Side-chain edits in a minibinder against a putative restriction endonuclease domain

The target was a putative restriction endonuclease domain-containing protein from Pseudomonadota. Its modelled binding site spanned helix, strand and loop residues, and combined a hydrophobic patch of tryptophan, methionine and leucines with several charged, mostly acidic side chains.

Target sequence: MPILLEIRERAAVPYHRWSVEEFHRMAQSGLLDESDRVELIDGELVDMAPIGSRHAFLVDRFAECLGSGPSASYMVRVQNPIVLDERSEPQPDIALVKRANYADRHPTPADVLLIVEVSDTTLDYDRDVKLALYARHDIPEVWLCDVKAGELAVFREPIEGQYRRMHQPTNCETVAPLWVPEVWVALTDVLA

Starting minibinder, 64 residues: SSKEESLRALEQLLYIMRRSSKPSMAPFARRLEEMIISPDDWSLDKMEEDFDEFFEEVIEAASQ

The two are predicted to dock like this:
């Protein structure tokens, strides 16, 4: 459990509500530097877990597969922030976004086509907190990879803060993002 | 409440300041640790009222 998330769970008081503005000011001042792996989720600062070799391998394989398609309409972002609202700036493992110039702004929900989260030590948090966060912001599709189980869950149709459709393809199946059907992932190439 | 939200914010800020390599953070971290450990000795109402001011002091010091 990351230390900042552990602090949140330790206290019985209401959650602190940091803003994206305050978060950026911490970074701009150097109080948080580039080596601090922190994301902002519903006004809470959350340490990102150290990246283990299995996690990194799966992120690399997903990114390679998702990046192999024709790239005229989308870009692959690896461990780069998206800004969901004034209180949330997650850093998903992978995001497919509409092709655009992001030099002066992070992508927003309208830019996002797919999020992939690869979860080793944070599966409960990713499933119970981040998935709901993405659904509330109408992120059209989320792939959640359980590193320990070697399994993928695909979530679609965000309605009223919940994904109405979920399926778990078997490891011999091929999956394509709903909004980027020209790129696909053979799960034997990633999860094997 | 806003008192409880300020206390949690202070705990997260303390953790961040303790991780910082900036020596200017050490006296701020000590001040904050004392407030958190002994909340009855420090008015939480005053801390909430002054949270933005304290945060500005920390940000200014960190910007050195």
């Amino acid at each position: 459990m990351p230390i900042l998330l552990e602090i949140r769970e330790r206290a019985a008081v209401p959650y602190h509500r940091w803003s994206v503005e305050e978060f950026h000011r911490m970074a701009q001042s150097g109080l948080l530097d580039e080596s601090d792996r922190v994301e902002l989720i519903d006004g809470e600062l959350v340490d990102m877990a150290p990246i283990g070799s299995r996690h990194a391998f799966l992120v690399d394989r997903f990114a390679e597969c998702l990046g192999s398609g024709p790239s005229a309409s989308y870009m692959v972002r690896v461990q780069n922030p998206i800004v969901l609202d004034e209180r949330s700036e997650p850093q998903p493992d992978i995001a497919l976004v509409k092709r655009a110039n992001y030099a002066d702004r992070h992508p927003t929900p309208a830019d996002v086509l797919l999020i992939v989260e690869v979860s080793d030590t944070t599966l409960d948090y990713d499933r119970d907190v981040k998935l709901a966060l993405y659904a509330r912001h109408d992120i059209p599709e989320v792939w959640l990879c359980d590193v320990k189980a070697g399994e993928l869950a695909v979530f679609r149709e965000p309605i009223e803060g919940q994904y109405r459709r979920m399926h778990q393809p078997t490891n011999c199946e091929t999956v394509a993002p709903l909004w980027v059907p020209e790129v696909w992932v053979a799960l034997t190439d990633v999860l094997a | 409440s806003s008192k409880e939200e300020s206390l949690r914010a202070l705990e997260q800020l303390l953790y961040i300041m303790r991780r910082s390599s900036k020596p200017s953070m050490a006296p701020f971290a000590r001040r904050l640790e004392e407030m958190i450990i002994s909340p009855d000795d420090w008015s939480l109402d005053k801390m909430e009222e002054d949270f933005d001011e304290f945060f500005e002091e920390v940000i200014e010091a960190a910007s050195q």

Every structure and every effect on binding described here was predicted by computation rather than measured.

In the starting model, the binder's first helix lay against target Trp18, Leu31, Leu32 and Leu45 and reached the acidic Asp36 and Asp47. Its third helix also met target Trp18 and ran along Glu22, Arg25, Met26 and Ser29. Each mutant was made from, and compared with, the best design so far, called the template.

The first mutant, F55L with S63H, scored below the template. In the third helix, binder Phe55 had rested against target Trp18, Glu22 and Met26, and the smaller leucine no longer reached Met26. Binder His63 made fuller contact with target Ser29 than serine had. Reduced hydrophobic coverage may explain the result, although the edits were not separated.

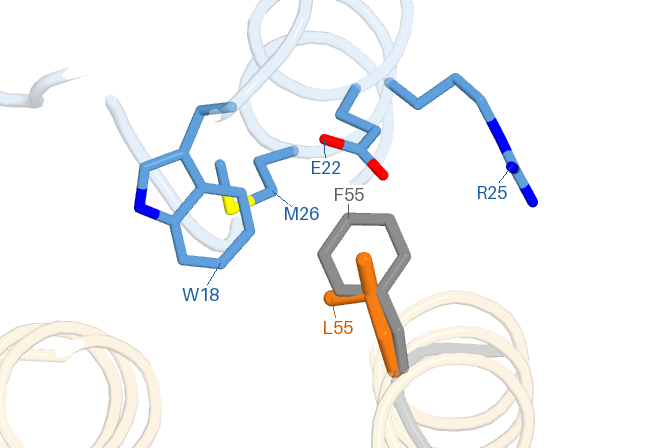
F55L beside target Trp18, Glu22, Arg25 and Met26, with the old side chain in gray, the new one in orange and target residues in blue. These views use one predicted model apiece and draw its polar contacts as dashes; some don't hold up in repeat predictions, and the text doesn't count them.

R8H left predicted affinity about the same. Binder Arg8, in the first helix, had hydrogen-bonded to the backbone of the target's own Arg8. In a shifted pose, the histidine lay against target Glu44 and hydrogen-bonded to it, apparently an even exchange.

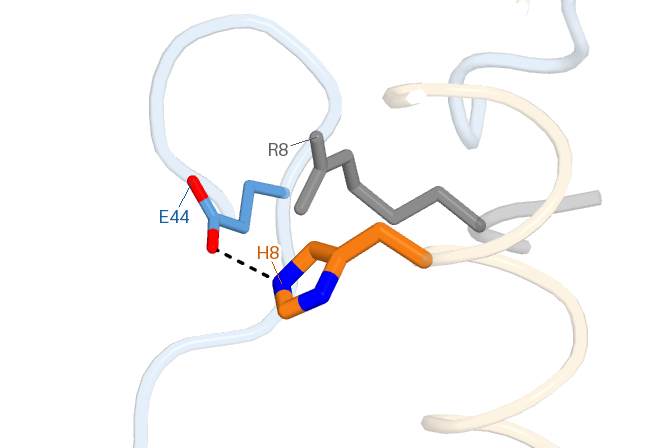
R8H near target Glu44, with the old binder laid onto the new pose.

With A9D and R19Q, predicted affinity decreased. Binder Ala9 had sat against target His16 and Trp18, while binder Arg19 had formed salt bridges with target Asp36 and Asp47. The mutant could not be placed reliably, so its contacts were unknown. Adding an acid and removing a base could each be unfavorable against this acidic site.

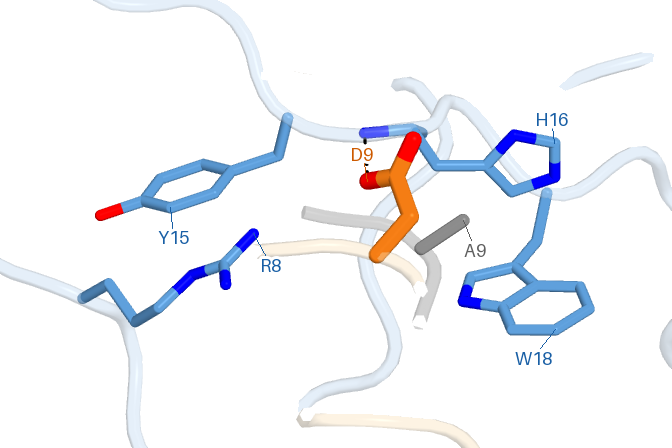
A9D with target Arg8, Tyr15, His16 and Trp18.

The mutant carrying S1Y and E4D scored level with the template. At the binder's amino terminus, Tyr1 reached target His16, whereas serine had made no lasting contact. Position 4 engaged the target with neither acid, and the added aromatic contact brought no evident benefit.

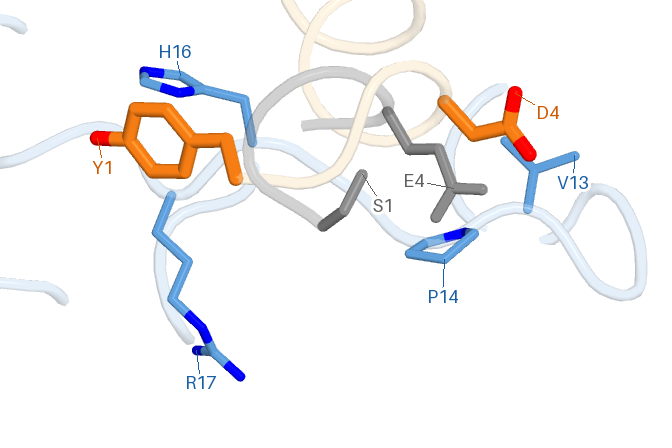
S1Y and E4D with target Val13, Pro14, His16 and Arg17.

For E11D with L13E, the predicted effect was strongly negative. In the first helix, binder Glu11 had formed a salt bridge with target Arg10, and binder Leu13 had leaned on target Trp18. No dependable pose emerged for the mutant. A shorter acid might miss the arginine, and burying a carboxylate against tryptophan would probably be costly.

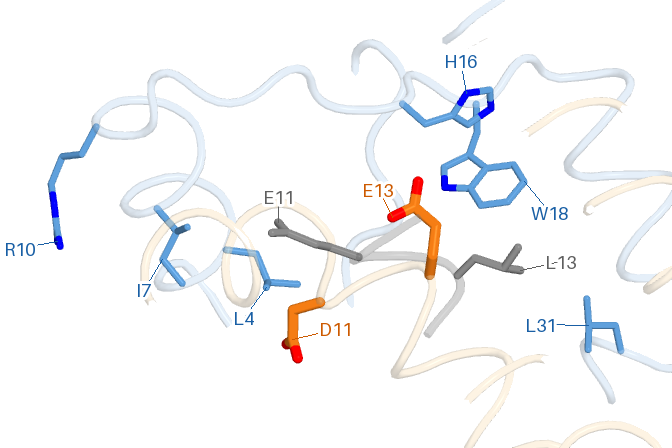
E11D and L13E with target Leu4, Ile7, Arg10, His16, Trp18 and Leu31.

L13H alone gave lower predicted affinity. The binding geometry again became uncertain, leaving no clear replacement for the leucine's contact with target Trp18. This single edit showed that binder position 13 mattered in itself, probably because a nonpolar side chain suits the tryptophan ring better than a polar one.

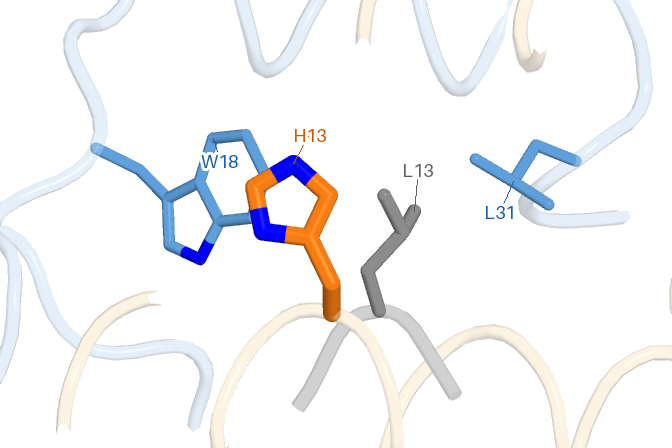
L13H beside target Trp18 and Leu31.

The predicted effect of R8V was neutral. Binder Val8 gave up the arginine's hydrogen bond to the target backbone and touched target Glu44. As the pose moved, binder Glu5 gained a salt bridge with target Arg17 and binder Leu44 met target Val13, without net advantage.

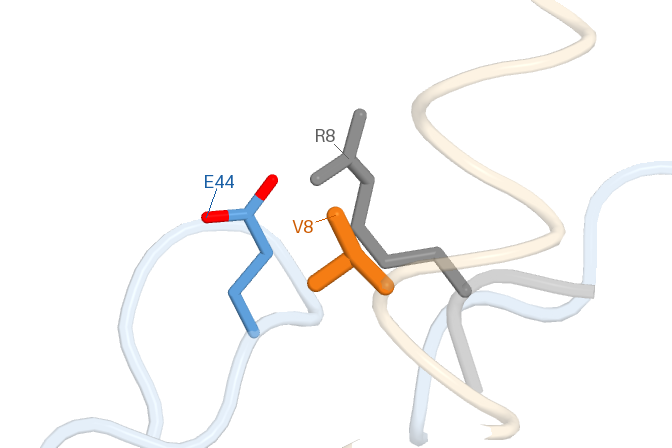
R8V near target Glu44, with the old binder superimposed on the new pose.

R8K also scored about the same as the template. The lysine traded the backbone hydrogen bond for a salt bridge with target Glu44. Binder position 8 thus accepted quite different side chains, and even a complementary charge pair offered no clear gain.

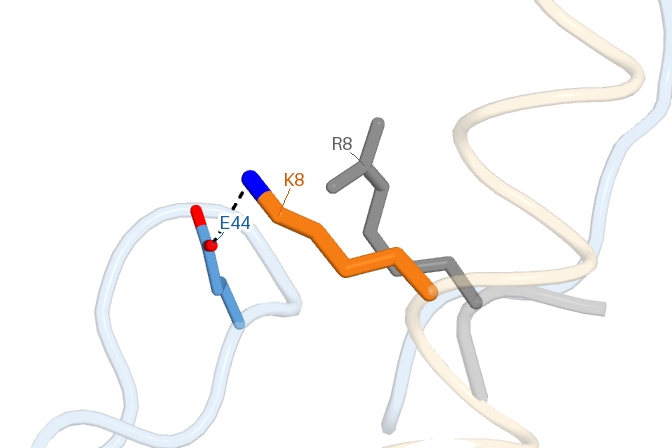
R8K near target Glu44, with the old binder aligned to the new pose.

Predicted affinity was lower for V58N with A62M. Near the end of the third helix, binder Val58 had only grazed target Leu31, while binder Ala62 had fitted against target Ser29 and Leu31. The mutant's placement was unresolved. Methionine may have crowded this spot, or asparagine, a poor helix former, may have loosened the helix.

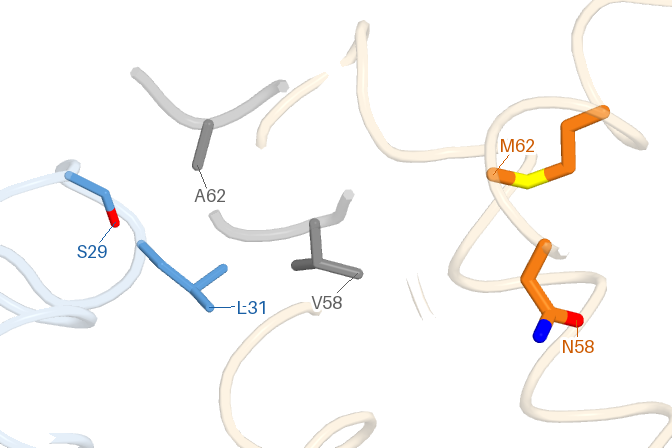
V58N and A62M near target Ser29 and Leu31, with the mutant laid onto the template's pose.

E56L made no appreciable difference to predicted affinity. The salt bridge from binder Glu56 to target Arg25 gave way to a glancing leucine contact, while binder Glu5 and Arg19 gained packing against target Tyr15 and Asp36, respectively. The bridge seemed dispensable, as ion pairs exposed to water often are.

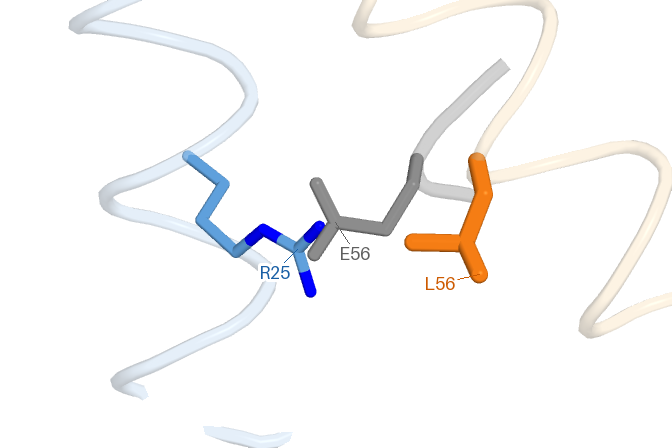
E56L beside target Arg25.

With E4M, predicted affinity was essentially unchanged. Neither glutamate nor methionine at binder position 4 held a steady contact with the target. Elsewhere, binder Gln12 lost its hydrogen bond to the backbone of target Leu45 at no apparent cost. The starting design remained the template.

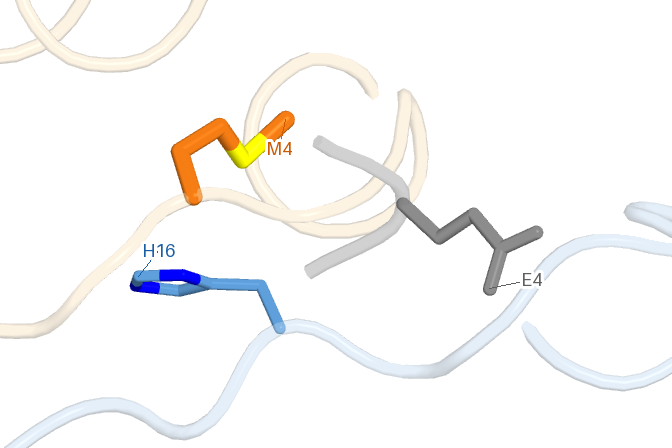
E4M and target His16, with the old binder laid onto the new pose.

When R8H was combined with Y15K, predicted affinity increased. The pose shifted, and binder His8 again hydrogen-bonded to target Glu44. Binder Tyr15 had lain against target Ile3 and Leu4, whereas the lysine formed a salt bridge with target Asp47. Since R8H alone had been neutral, the gain presumably came from Y15K or from the pairing, though not necessarily from the bridge itself. Both edits entered the template.

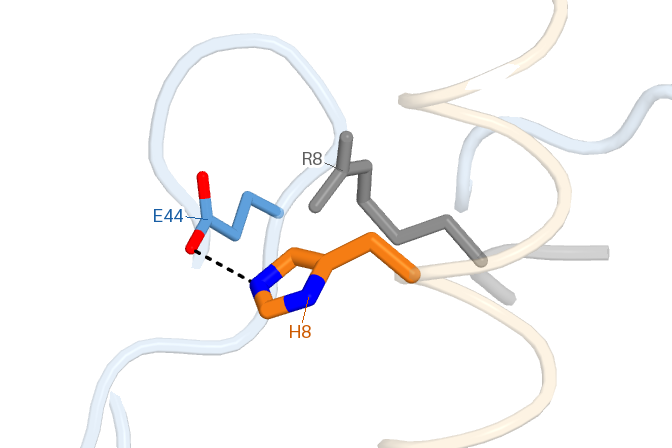
R8H beside target Glu44, with the old binder superimposed on the new pose.

The mutant with F51R and F55M scored far below this template. Binder Phe51 had covered target His16 and Trp18, and binder Phe55, a helical turn away, had covered Trp18, Glu22 and Met26. The mutant yielded no trustworthy arrangement of the complex. Removing both rings while adding a charge probably disrupted the packing around the tryptophan, but neither edit could be singled out.

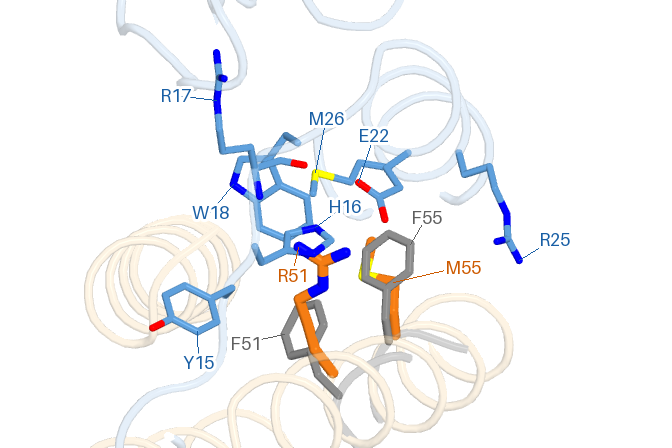
F51R and F55M near target His16, Trp18, Glu22 and Met26, with the mutant laid onto the template's pose.

D41S had a neutral predicted effect. Although the pose shifted, neither aspartate nor serine at this third-helix position made a persistent contact, consistent with a binder residue lying outside the interface.

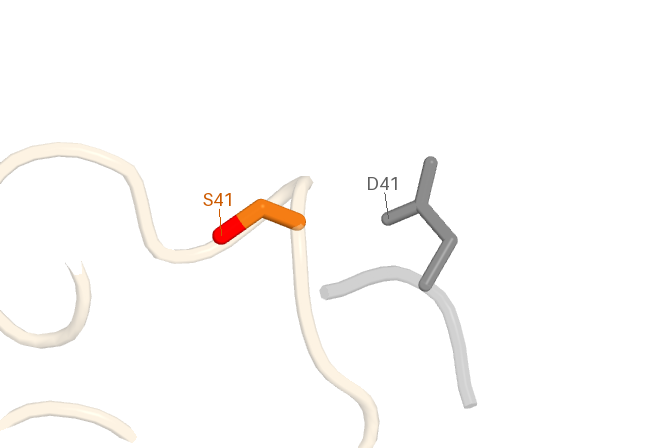
D41S with the old binder laid onto the new pose and no target residue close enough to be drawn.

With S6L, predicted affinity was much higher. In the template's first helix, Ser6 had hydrogen-bonded to the backbone of target Pro14 and His16 and touched target Tyr15. The leucine made no steady target contact in the shifted pose, and binder Phe51 lost its contact with target His16. These contacts did not explain the gain. Leucine favors helices more than serine does, so it may have steadied the helix or let it settle differently. The edit was carried forward.

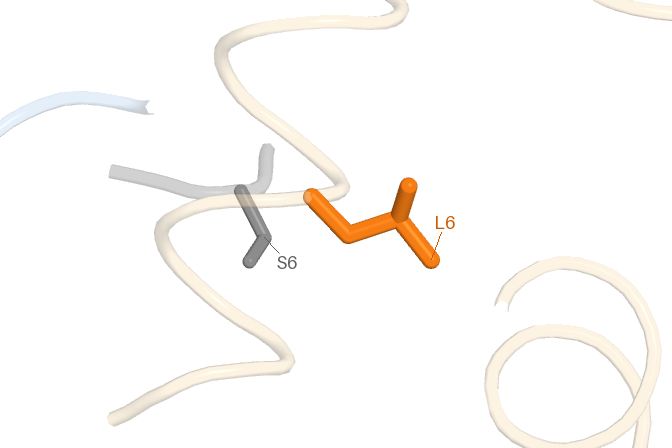
S6L with the old binder aligned to the new pose and no target residue near enough to be shown.

The predicted effect of A9K was positive. Binder Lys9 kept the alanine's contacts with target His16 and Trp18, lay along Arg17 and hydrogen-bonded to its backbone, and formed a salt bridge with Glu22. Binder Ser2 and Glu48 also gained hydrogen bonds to target His16. Lysine probably suited the position because its hydrocarbon stem could pack while its charged tip reached polar partners, a reading consistent with the decrease in the mutant containing A9D. The edit joined the template.

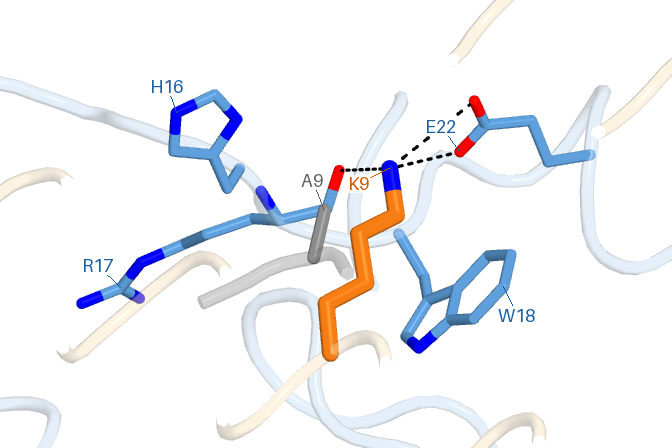
A9K among target His16, Arg17, Trp18 and Glu22.

K15E with F51Y scored on a par with the template. Binder Glu15 replaced the salt bridge to target Asp47 with a close approach of like charges. Binder Tyr51 left target Trp18 to touch Tyr15 and hydrogen-bond to Glu22. Binder Phe55 also lost contact with the tryptophan, while binder Asp52 no longer sat near the like-charged target Glu22. Gains and losses may have cancelled, or the Lys15 bridge may have contributed little. Neither edit was retained.

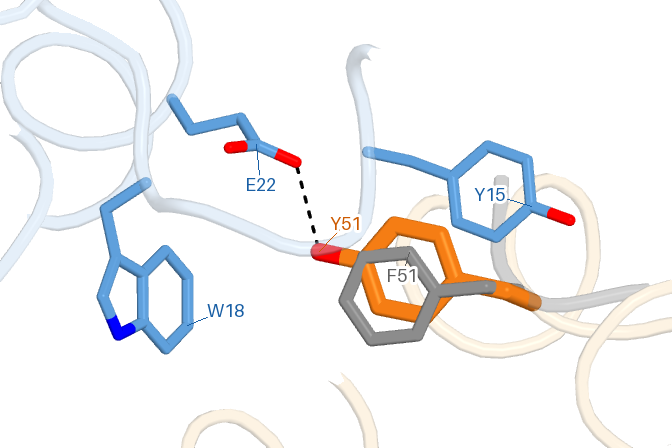
F51Y with target Tyr15, Trp18 and Glu22.

The best design overall carried S6L, R8H, A9K and Y15K. Its interface was modelled with confidence, and its predicted affinity was far higher than that of the starting design.

Final sequence: SSKEELLHKLEQLLKIMRRSSKPSMAPFARRLEEMIISPDDWSLDKMEEDFDEFFEEVIEAASQ

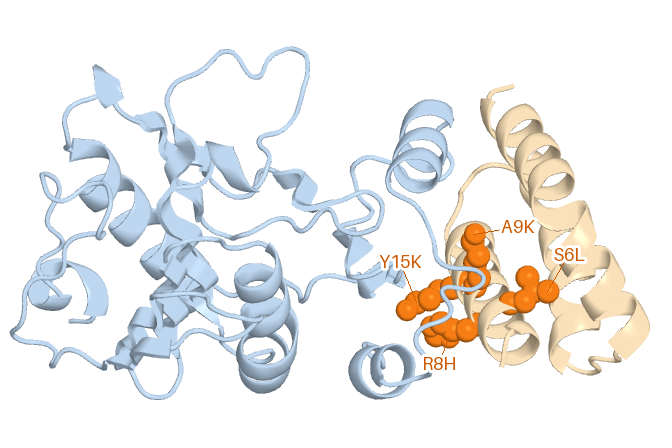
The whole final complex, with the target in pale blue, the binder in pale orange and the side chains that differ from the start as orange spheres.

Taken together, the predictions favored a binder that surrounded target Trp18 with nonpolar side chains: leucine at binder position 13 and aromatic rings at 51 and 55. Binder Ile16, Met25, Ile59 and a small Ala62 extended this packing over target Met26, Leu31 and Leu32, and binder Gln12 supplied hydrogen bonds, although none of these was edited alone. Basic side chains faced the target's acids, with binder Lys9 at Glu22, Lys15 at Asp47 and Arg19 at Asp36 and Asp47. Of these, only Lys9 was supported by a single edit. Leucine was strongly preferred to serine at binder position 6, and it touched target His16 in the final model, though the reason for the preference remained uncertain.

Binder positions 1, 4, 8, 41 and 56 tolerated the substitutions tried. The predictions argued against a polar residue at position 13 and, on the evidence of paired edits, against losing both aromatic rings at 51 and 55, combining an acid at 9 with loss of Arg19, or enlarging Ala62 while making position 58 polar.